# Designing a nanobody against tRNA-specific adenosine deaminase

The target is tRNA-specific adenosine deaminase, an enzyme that converts adenosine to inosine in transfer RNA. The binder is a nanobody, numbered sequentially along its chain. Every structure and binding effect described here is computed rather than measured.

Target sequence: MPNTNRTPTPTGAPAPARAPDPVRDRWRAAMRLALDEAGQAVPGGDVPVGAVVLSADGTTVLGVGHNEREATGDPTAHAEVLAIRRAAAKTGQWRLSGCTLVVTLEPCTMCAGAIVLSRVDRVVYGARDEKAGAAGSLWDVVRDRRLNHRPEVIEGVLAEECAALLTDFFRGR

Starting nanobody: EVQLVESGGGLVQAGGSLRLSCVASGINSGLDSMAWYRQPPGNERDWVATIVDEYTLYADSVKGRFTVSRDNAKNTLYLQMNSLEPEDTATYYCWDTIRKIWGQGTLVTVSS

The two are predicted to dock like this:
Amino acid sequence: MPNTNRTPTPTGAPAPARAPDPVRDRWRAAMRLALDEAGQAVPGGDVPVGAVVLSADGTTVLGVGHNEREATGDPTAHAEVLAIRRAAAKTGQWRLSGCTLVVTLEPCTMCAGAIVLSRVDRVVYGARDEKAGAAGSLWDVVRDRRLNHRPEVIEGVLAEECAALLTDFFRGR
Amino acid sequence: EVQLVESGGGLVQAGGSLRLSCVASGINSGLDSMAWYRQPPGNERDWVATIVDEYTLYADSVKGRFTVSRDNAKNTLYLQMNSLEPEDTATYYCWDTIRKIWGQGTLVTVSS
Repeated sequence: MPNTNRTPTPTGAPAPARAPDPVRDRWRAAMRLALDEAGQAVPGGDVPVGAVVLSADGTTVLGVGHNEREATGDPTAHAEVLAIRRAAAKTGQWRLSGCTLVVTLEPCTMCAGAIVLSRVDRVVYGARDEKAGAAGSLWDVVRDRRLNHRPEVIEGVLAEECAALLTDFFRGR
Repeated sequence: EVQLVESGGGLVQAGGSLRLSCVASGINSGLDSMAWYRQPPGNERDWVATIVDEYTLYADSVKGRFTVSRDNAKNTLYLQMNSLEPEDTATYYCWDTIRKIWGQGTLVTVSS
């Protein structure tokens, strides 16, 4: 059996240098922006999760967000929800068809529901959330076939850095 | 120690162009993951563009008018700004997304 040492291991450990992966590599720039956005949550005491919504061609940012639960007292103010709302406001419509959501941490059940209802074509996330993730780890709400929309899911983009940001935040408490 | 120094700002008429430069000193490893931000007078700092390897992203307000690029041999990041509008008036900062370092900023003023 694998490692019996119970020391927590960061999710999304970096692979050794590898051959280019165009499917994932095209999202690295957006994940960098999401990581920078995530850092803005820290002064307010929020868990550093960041999200961006991209236009259909993947090159224009329509909305950004970071966790704001502590900053605003809003229990639903997750990065994904805020980014989706801001993108919808920018486009003037609730359907984000063709768009991609990029988020530093695997969406929880609340955000997975928002993602499906927003009609984005794709969700890209960095670190897995083994305790609460709803895009494949603990649940798979995002791709539940009983729902009337099923985005593509791409995981593991800059996963080690996304996980390290969370680890550093919780160690600083 | 690593420093980022922007230049190329100034006063320009609406419709004009400027090229901003951001020169990194104290490094030898290149500028593979960089961004431009801007702070309009009396407002918060807004994201403008990001470049990671060969991939670029732009804010909706600048897409098609601004182009980010870099020259790693010179440790220099560029922002080519075309079709400038008064709303582009701001102090422009480069940001190293890995080293978490801001430049000191360069002022761009676009007059009508």

The target's site comprises a helix running through Asp25 to Asp36, a neighbouring loop and strand around Thr59 to Val61, and Lys90 on another helix. At the start, the binder's CDR2 spans the first helix and the loop, while Trp95 and Ile98 of its CDR3 meet target Asp36 and Arg32. Binder framework residues Trp47, Asp60 and Lys63 also touch the site.

Each mutant is made from the best design so far and compared with it. Substitutions always refer to the binder.

## Leucine 57 to lysine

Following the change of leucine 57 to lysine, the binder is predicted to hold the target far less tightly. In CDR2, Leu57 rests against target Ala29, Ala30 and Thr59, between helix and loop. The mutant has no reliable pose, plausibly because this largely nonpolar spot cannot compensate for burying a charge.

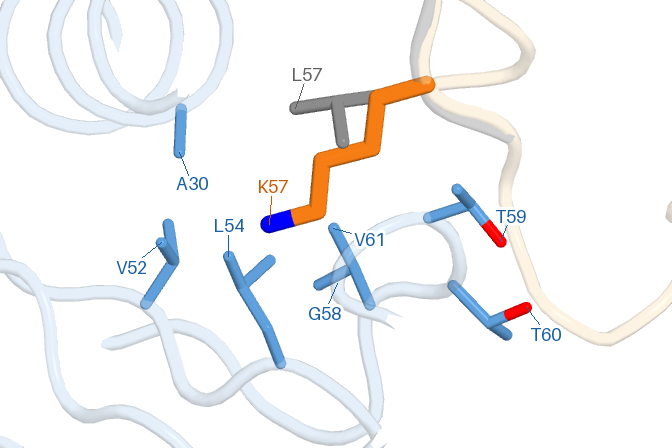
Leucine 57 to lysine, overlaid on the earlier pose near target Ala30, Thr59 and Val61, with the old side chain gray, the new one orange and target residues blue. Each close-up shows one of several predicted models, with close polar atoms joined by dashes; the text goes by what most predictions agree on, which may be fewer bonds.

## Aspartate 32 to glutamate and serine 33 to alanine

With aspartate 32 changed to glutamate and serine 33 to alanine, predicted affinity increases. Both lie in CDR1. Position 32 has no lasting target contact before or after, while Ala33 settles against target Arg32, which serine only grazes. A methyl group may suit the arginine's hydrocarbon stem better than a hydroxyl does, but neither substitution is tested alone. Both are carried forward.

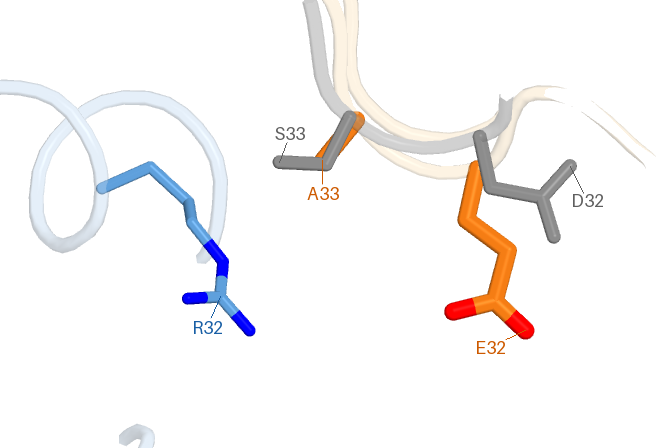
Aspartate 32 to glutamate and serine 33 to alanine, with target Arg32.

## Valine 52 to tyrosine and tyrosine 55 to tryptophan

As for valine 52 to tyrosine together with tyrosine 55 to tryptophan, modelled binding suffers greatly. These CDR2 residues lie along the target helix, Val52 against Ala29 and Arg32, and Tyr55 against Asp25 and Arg26. With both enlarged, no convincing pose emerges. Crowding is a reasonable inference, though either substitution could be responsible.

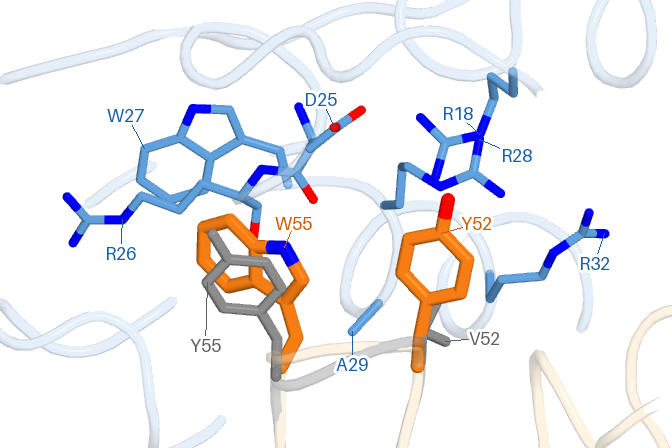
Valine 52 to tyrosine and tyrosine 55 to tryptophan, overlaid on the earlier pose beside target Asp25, Arg26, Ala29 and Arg32.

## Tyrosine 58 to alanine

Here tyrosine 58 becomes alanine, and predicted binding is greatly diminished. The backbone of this CDR2 tyrosine hydrogen-bonds to the backbone of target Thr59 and Val61, whereas Ala58 only brushes that stretch. Alanine has the same backbone groups, so the ring may be what holds them in position.

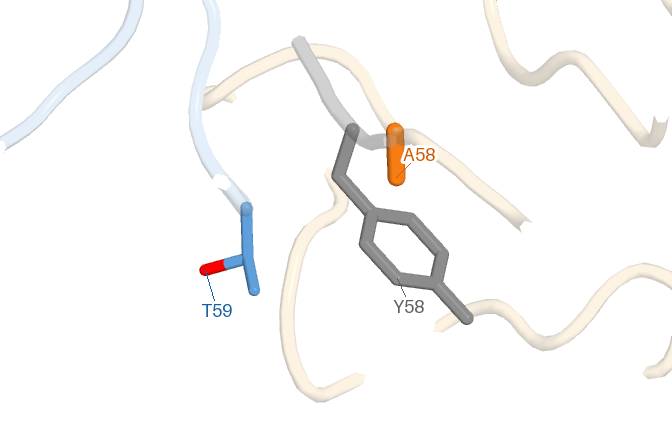
Tyrosine 58 to alanine, with target Thr59.

## Tyrosine 55 to glutamine

Changing tyrosine 55 to glutamine likely makes a tighter binder. Tyrosine leans on target Asp25 and Arg26. Glutamine hydrogen-bonds to the backbone of target Asp25, Arg26 and Ala29, and also lies against the latter two. Its amide both donates and accepts hydrogen bonds, which suits the exposed backbone near the start of a helix.

Elsewhere, binder Leu57 gains contact with target Val61 and binder Thr97 with target Asp36, while binder Ile98 eases away from target Arg32. Gln55 is retained.

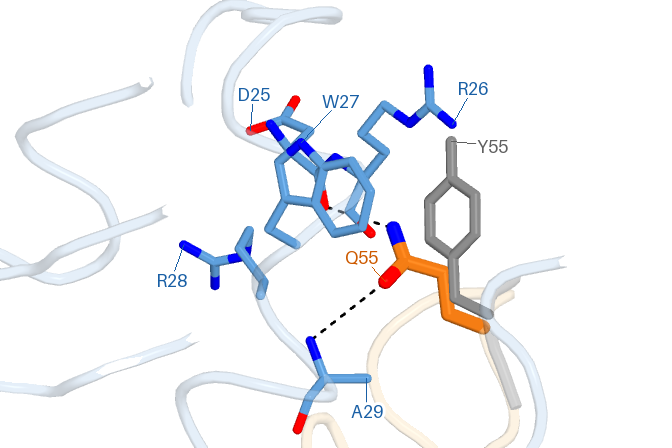
Tyrosine 55 to glutamine, with target Asp25 through Ala29.

## Threonine 50 to leucine

If threonine 50 is changed to leucine, the prediction is essentially no change in binding. Thr50 in CDR2 hardly reaches target Ala29 and Leu33, and leucine makes fuller contact with both. The contacts do not explain why this nonpolar match brings no benefit. Threonine stays.

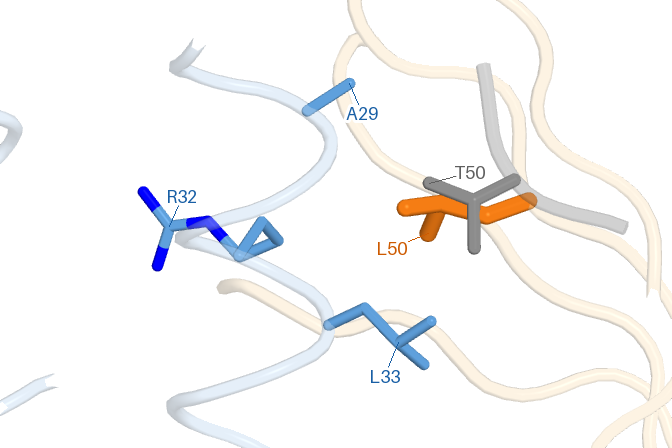
Threonine 50 to leucine, with target Ala29, Arg32 and Leu33.

## Threonine 97 to serine

After threonine 97 becomes serine, the nanobody is expected to bind more tightly. In CDR3, Thr97 touches target Arg32 and Asp36. Serine keeps the arginine contact and forms a hydrogen bond to Asp36, perhaps because losing the methyl group frees the hydroxyl to face the carboxylate. The gain comes despite binder Lys100 now lying near the like charge of target Arg32. Ser97 joins the best design so far.

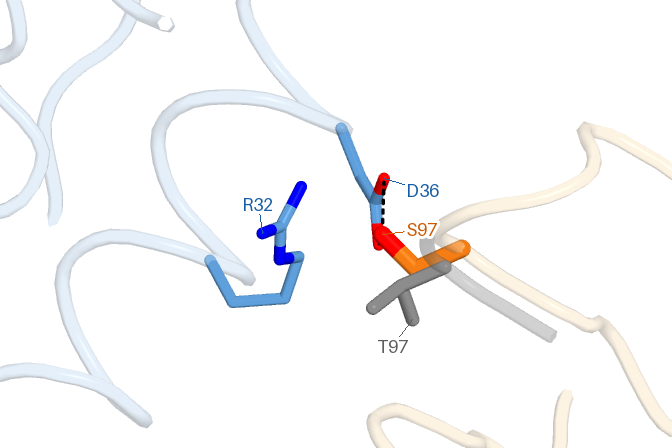
Threonine 97 to serine, with target Arg32 and Asp36.

## Leucine 57 to methionine and isoleucine 98 to aspartate

With leucine 57 changed to methionine and isoleucine 98 to aspartate, affinity will probably fall sharply. Met57 keeps target Ala29 and Ala30 but trades Thr59 and Val61 for Leu33. In CDR3, Asp98 forms a salt bridge with target Arg32, which isoleucine only skims, but also approaches the like charge of target Glu161. Binder Gln55 loses its hydrogen bond to target Ala29.

Poorer contact with the loop and strand, or charge repulsion, could outweigh the new salt bridge. This mutant cannot separate the two.

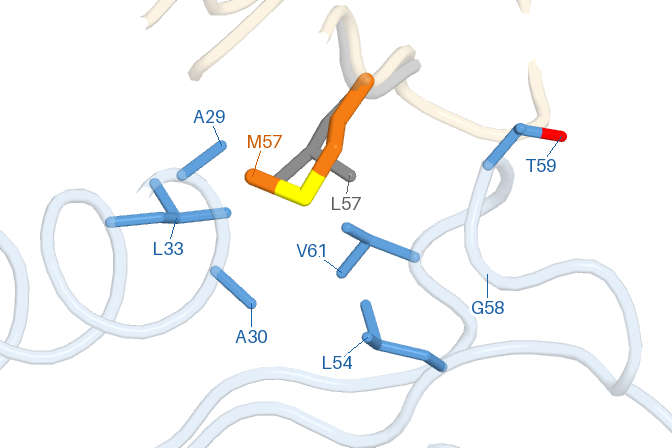
Leucine 57 to methionine, with target Ala29, Ala30, Leu33, Thr59 and Val61.

## Glutamine 55 to phenylalanine

In the case of glutamine 55 to phenylalanine, predicted binding suffers. The ring rests on target Asp25 and Arg26, much as the original tyrosine does, and glutamine's hydrogen bonds to the helix backbone disappear. This supports the inference that polar bonding is worth more here than aromatic surface.

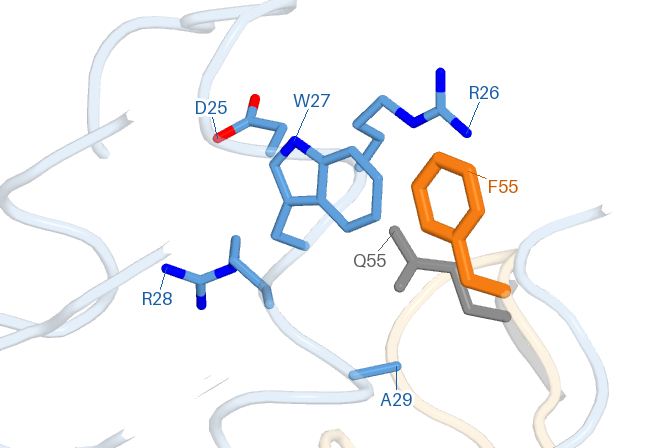
Glutamine 55 to phenylalanine, with target Asp25 through Ala29.

## Threonine 56 to serine

Here threonine 56 becomes serine, and computed binding is about the same. Either residue at this CDR2 position makes only glancing contact with target Thr59, so the methyl group seems to matter little. Binder Gln55 loses its hydrogen bond to target Ala29 without evident cost. Thr56 remains.

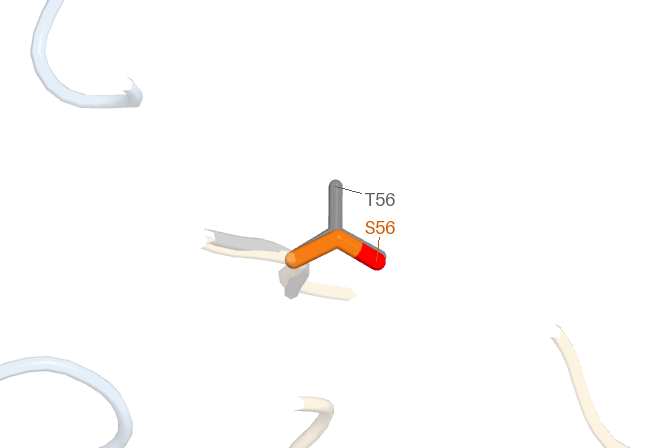
Threonine 56 to serine, with no target residue close enough to be drawn.

## Valine 52 to tryptophan

Changing valine 52 to tryptophan likely makes a far looser binder. Valine fits against target Ala29 and Arg32, whereas tryptophan finds no stable contact and the pose shifts. Binder Gln55 no longer lies against target Arg26, nor binder Trp95 against target Asp36. The indole is probably too large for this space, which would also fit the earlier mutant carrying Tyr52.

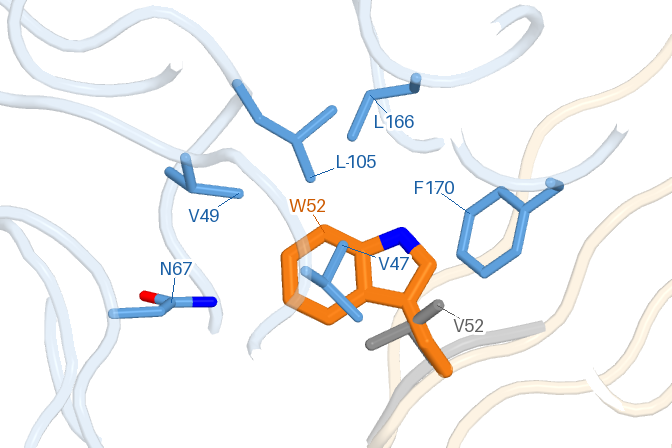
Valine 52 to tryptophan, with the earlier binder overlaid on the new pose near target Val47, Val49, Leu105 and Phe170.

## Serine 97 to alanine

If serine 97 is replaced by alanine, the prediction is severe impairment. Alanine lacks the hydroxyl that bonds to target Asp36, and no dependable pose remains. A small polar group appears important here. The lost bond may not be the whole explanation, since threonine supports a pose without it.

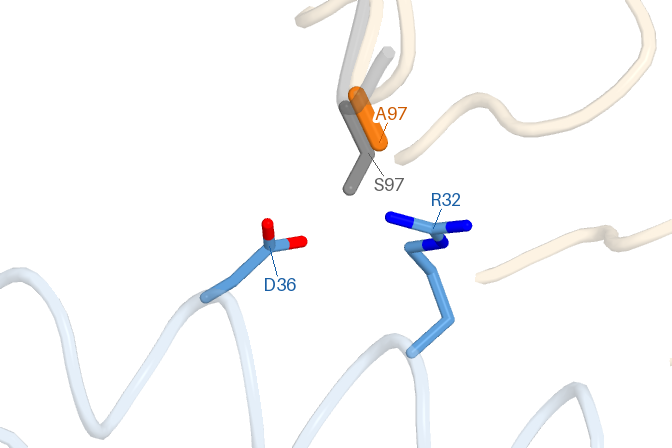
Serine 97 to alanine, overlaid on the earlier pose beside target Arg32 and Asp36.

## Aspartate 53 to tryptophan

Following the change of aspartate 53 to tryptophan, the binder is expected to bind much more weakly. In the best design so far, this CDR2 aspartate forms a salt bridge with target Arg28. Tryptophan removes the charge and adds bulk, and either could explain why the mutant cannot be placed with confidence.

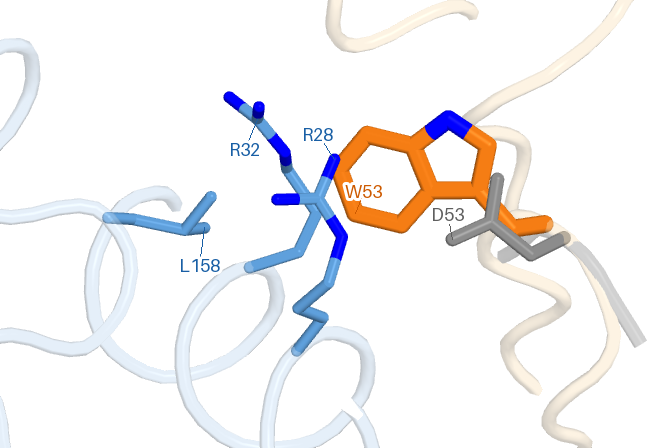
Aspartate 53 to tryptophan, overlaid on the earlier pose near target Arg28, Arg32 and Leu158.

## Alanine 33 to leucine

With alanine 33 changed to leucine, predicted affinity drops steeply. Ala33 sits directly against target Arg32, and the leucine mutant has no credible pose. Both serine and alanine are accommodated, which suggests room for only a small side chain.

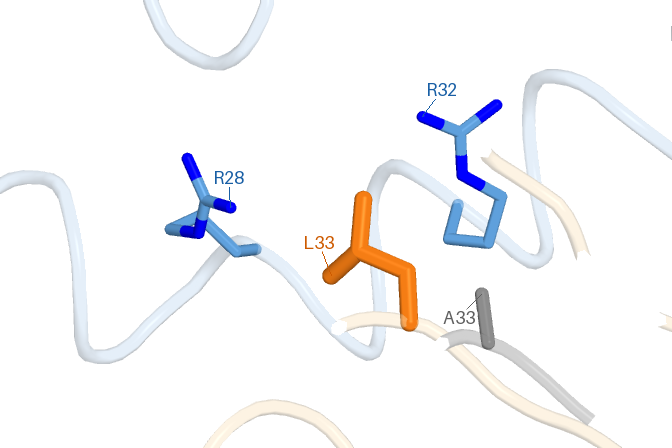
Alanine 33 to leucine, with target Arg28 and Arg32.

## Leucine 57 to alanine

As for leucine 57 to alanine, modelled binding suffers badly. Leucine by now spans target Ala29, Ala30, Thr59 and Val61, and trimming it leaves no reliable pose. Alanine presumably leaves this hollow unfilled, so being nonpolar is not enough.

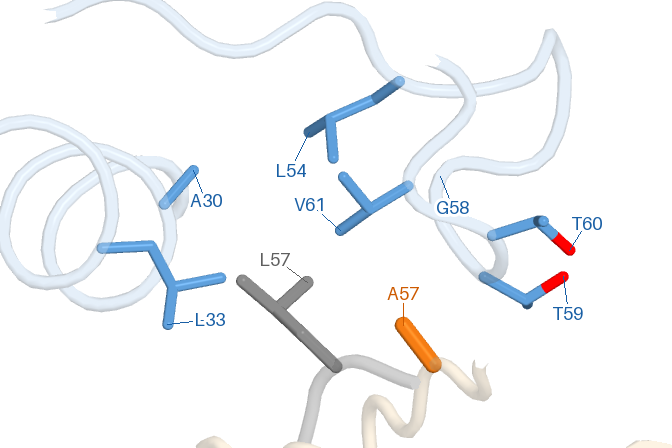
Leucine 57 to alanine, overlaid on the earlier pose near target Ala30, Leu33, Thr59 and Val61.

## Leucine 57 to isoleucine

Here leucine 57 becomes isoleucine, and predicted binding is much diminished. The pose shifts, and Ile57, like methionine, touches target Ala29, Ala30 and Leu33 while losing Thr59 and Val61. Isoleucine matches leucine in size but branches closer to the backbone, so shape appears to matter as well as volume.

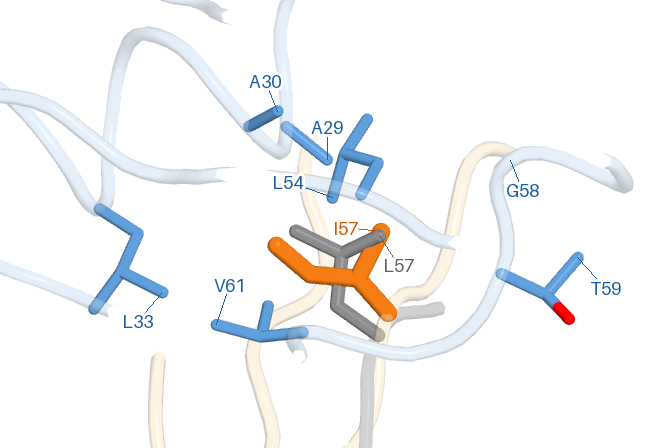
Leucine 57 to isoleucine, with target Ala29, Ala30, Leu33, Thr59 and Val61.

## Glutamine 55 to glutamate

Changing glutamine 55 to glutamate likely loosens binding. The hydrogen bonds to the target helix vanish, leaving only faint contact with its Ala29. Glutamate has nearly the same shape, but it cannot donate a hydrogen bond and brings a negative charge toward target Asp25. Either difference could account for the loss.

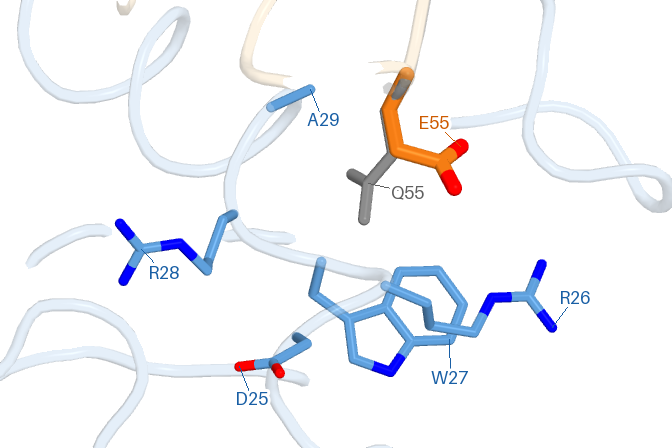
Glutamine 55 to glutamate, with target Asp25 through Ala29.

## Valine 52 to threonine

If valine 52 is changed to threonine, the prediction is weaker binding. Thr52 keeps target Ala29 but loses Arg32. Binder Glu54 gains a salt bridge with target Arg18, while binder Asp53 loses its bridge to target Arg28 and binder Tyr58 its backbone bond to target Thr59. Threonine is about the size of valine, so the position seems to need nonpolar character as well as compactness.

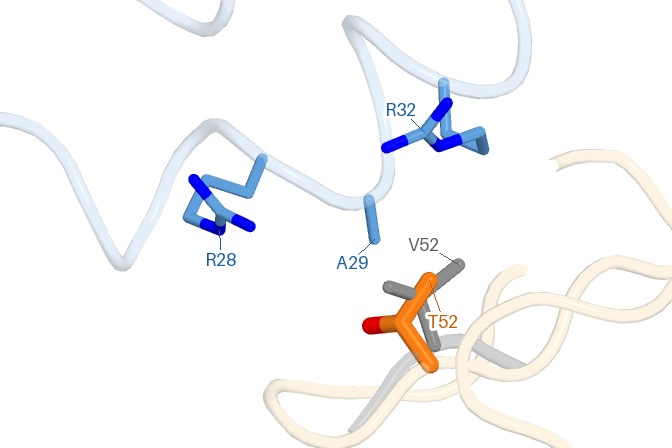
Valine 52 to threonine, with target Arg28, Ala29 and Arg32.

## The final design

The best design overall combines aspartate 32 to glutamate, serine 33 to alanine, tyrosine 55 to glutamine and threonine 97 to serine. It is predicted to bind far better than the starting nanobody, and its interface is modelled with confidence.

Final nanobody: EVQLVESGGGLVQAGGSLRLSCVASGINSGLEAMAWYRQPPGNERDWVATIVDEQTLYADSVKGRFTVSRDNAKNTLYLQMNSLEPEDTATYYCWDSIRKIWGQGTLVTVSS

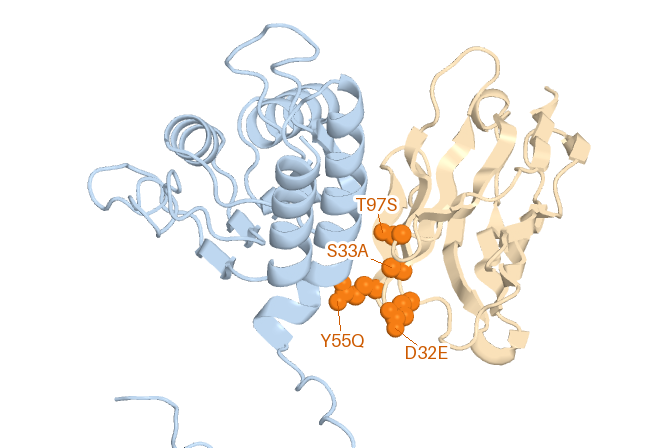
The final complex, with the target pale blue, the binder pale orange and the side chains that differ from the start as orange spheres.

## What this target wants from a binder

The predictions favor small, closely fitted side chains along the target helix: a compact nonpolar valine at binder position 52 against target Ala29 and Arg32, and alanine at binder position 33, adopted together with Glu32. Polar partners complete this face. Binder Gln55 offers a neutral amide to the helix backbone, Asp53 pairs with target Arg28, and Ser97 offers a hydroxyl to target Asp36.

Between the helix and the neighbouring loop and strand, the predictions favor leucine at binder position 57 over every alternative tried, with Tyr58 beside it for backbone pairing. Binder Trp47, Asp60, Lys63 and Trp95 also carry contacts, though their importance is untested. The substitutions at binder positions 50 and 56 make little predicted difference.

The changes to avoid in the binder are bulk at 33, 52 or 53, a polar group at 52, a ring or negative charge at 55, a different size, shape or charge at 57, and alanine at 58 or 97. A new salt bridge or extra nonpolar contact does not by itself raise predicted affinity, so each should be weighed against what it disturbs nearby.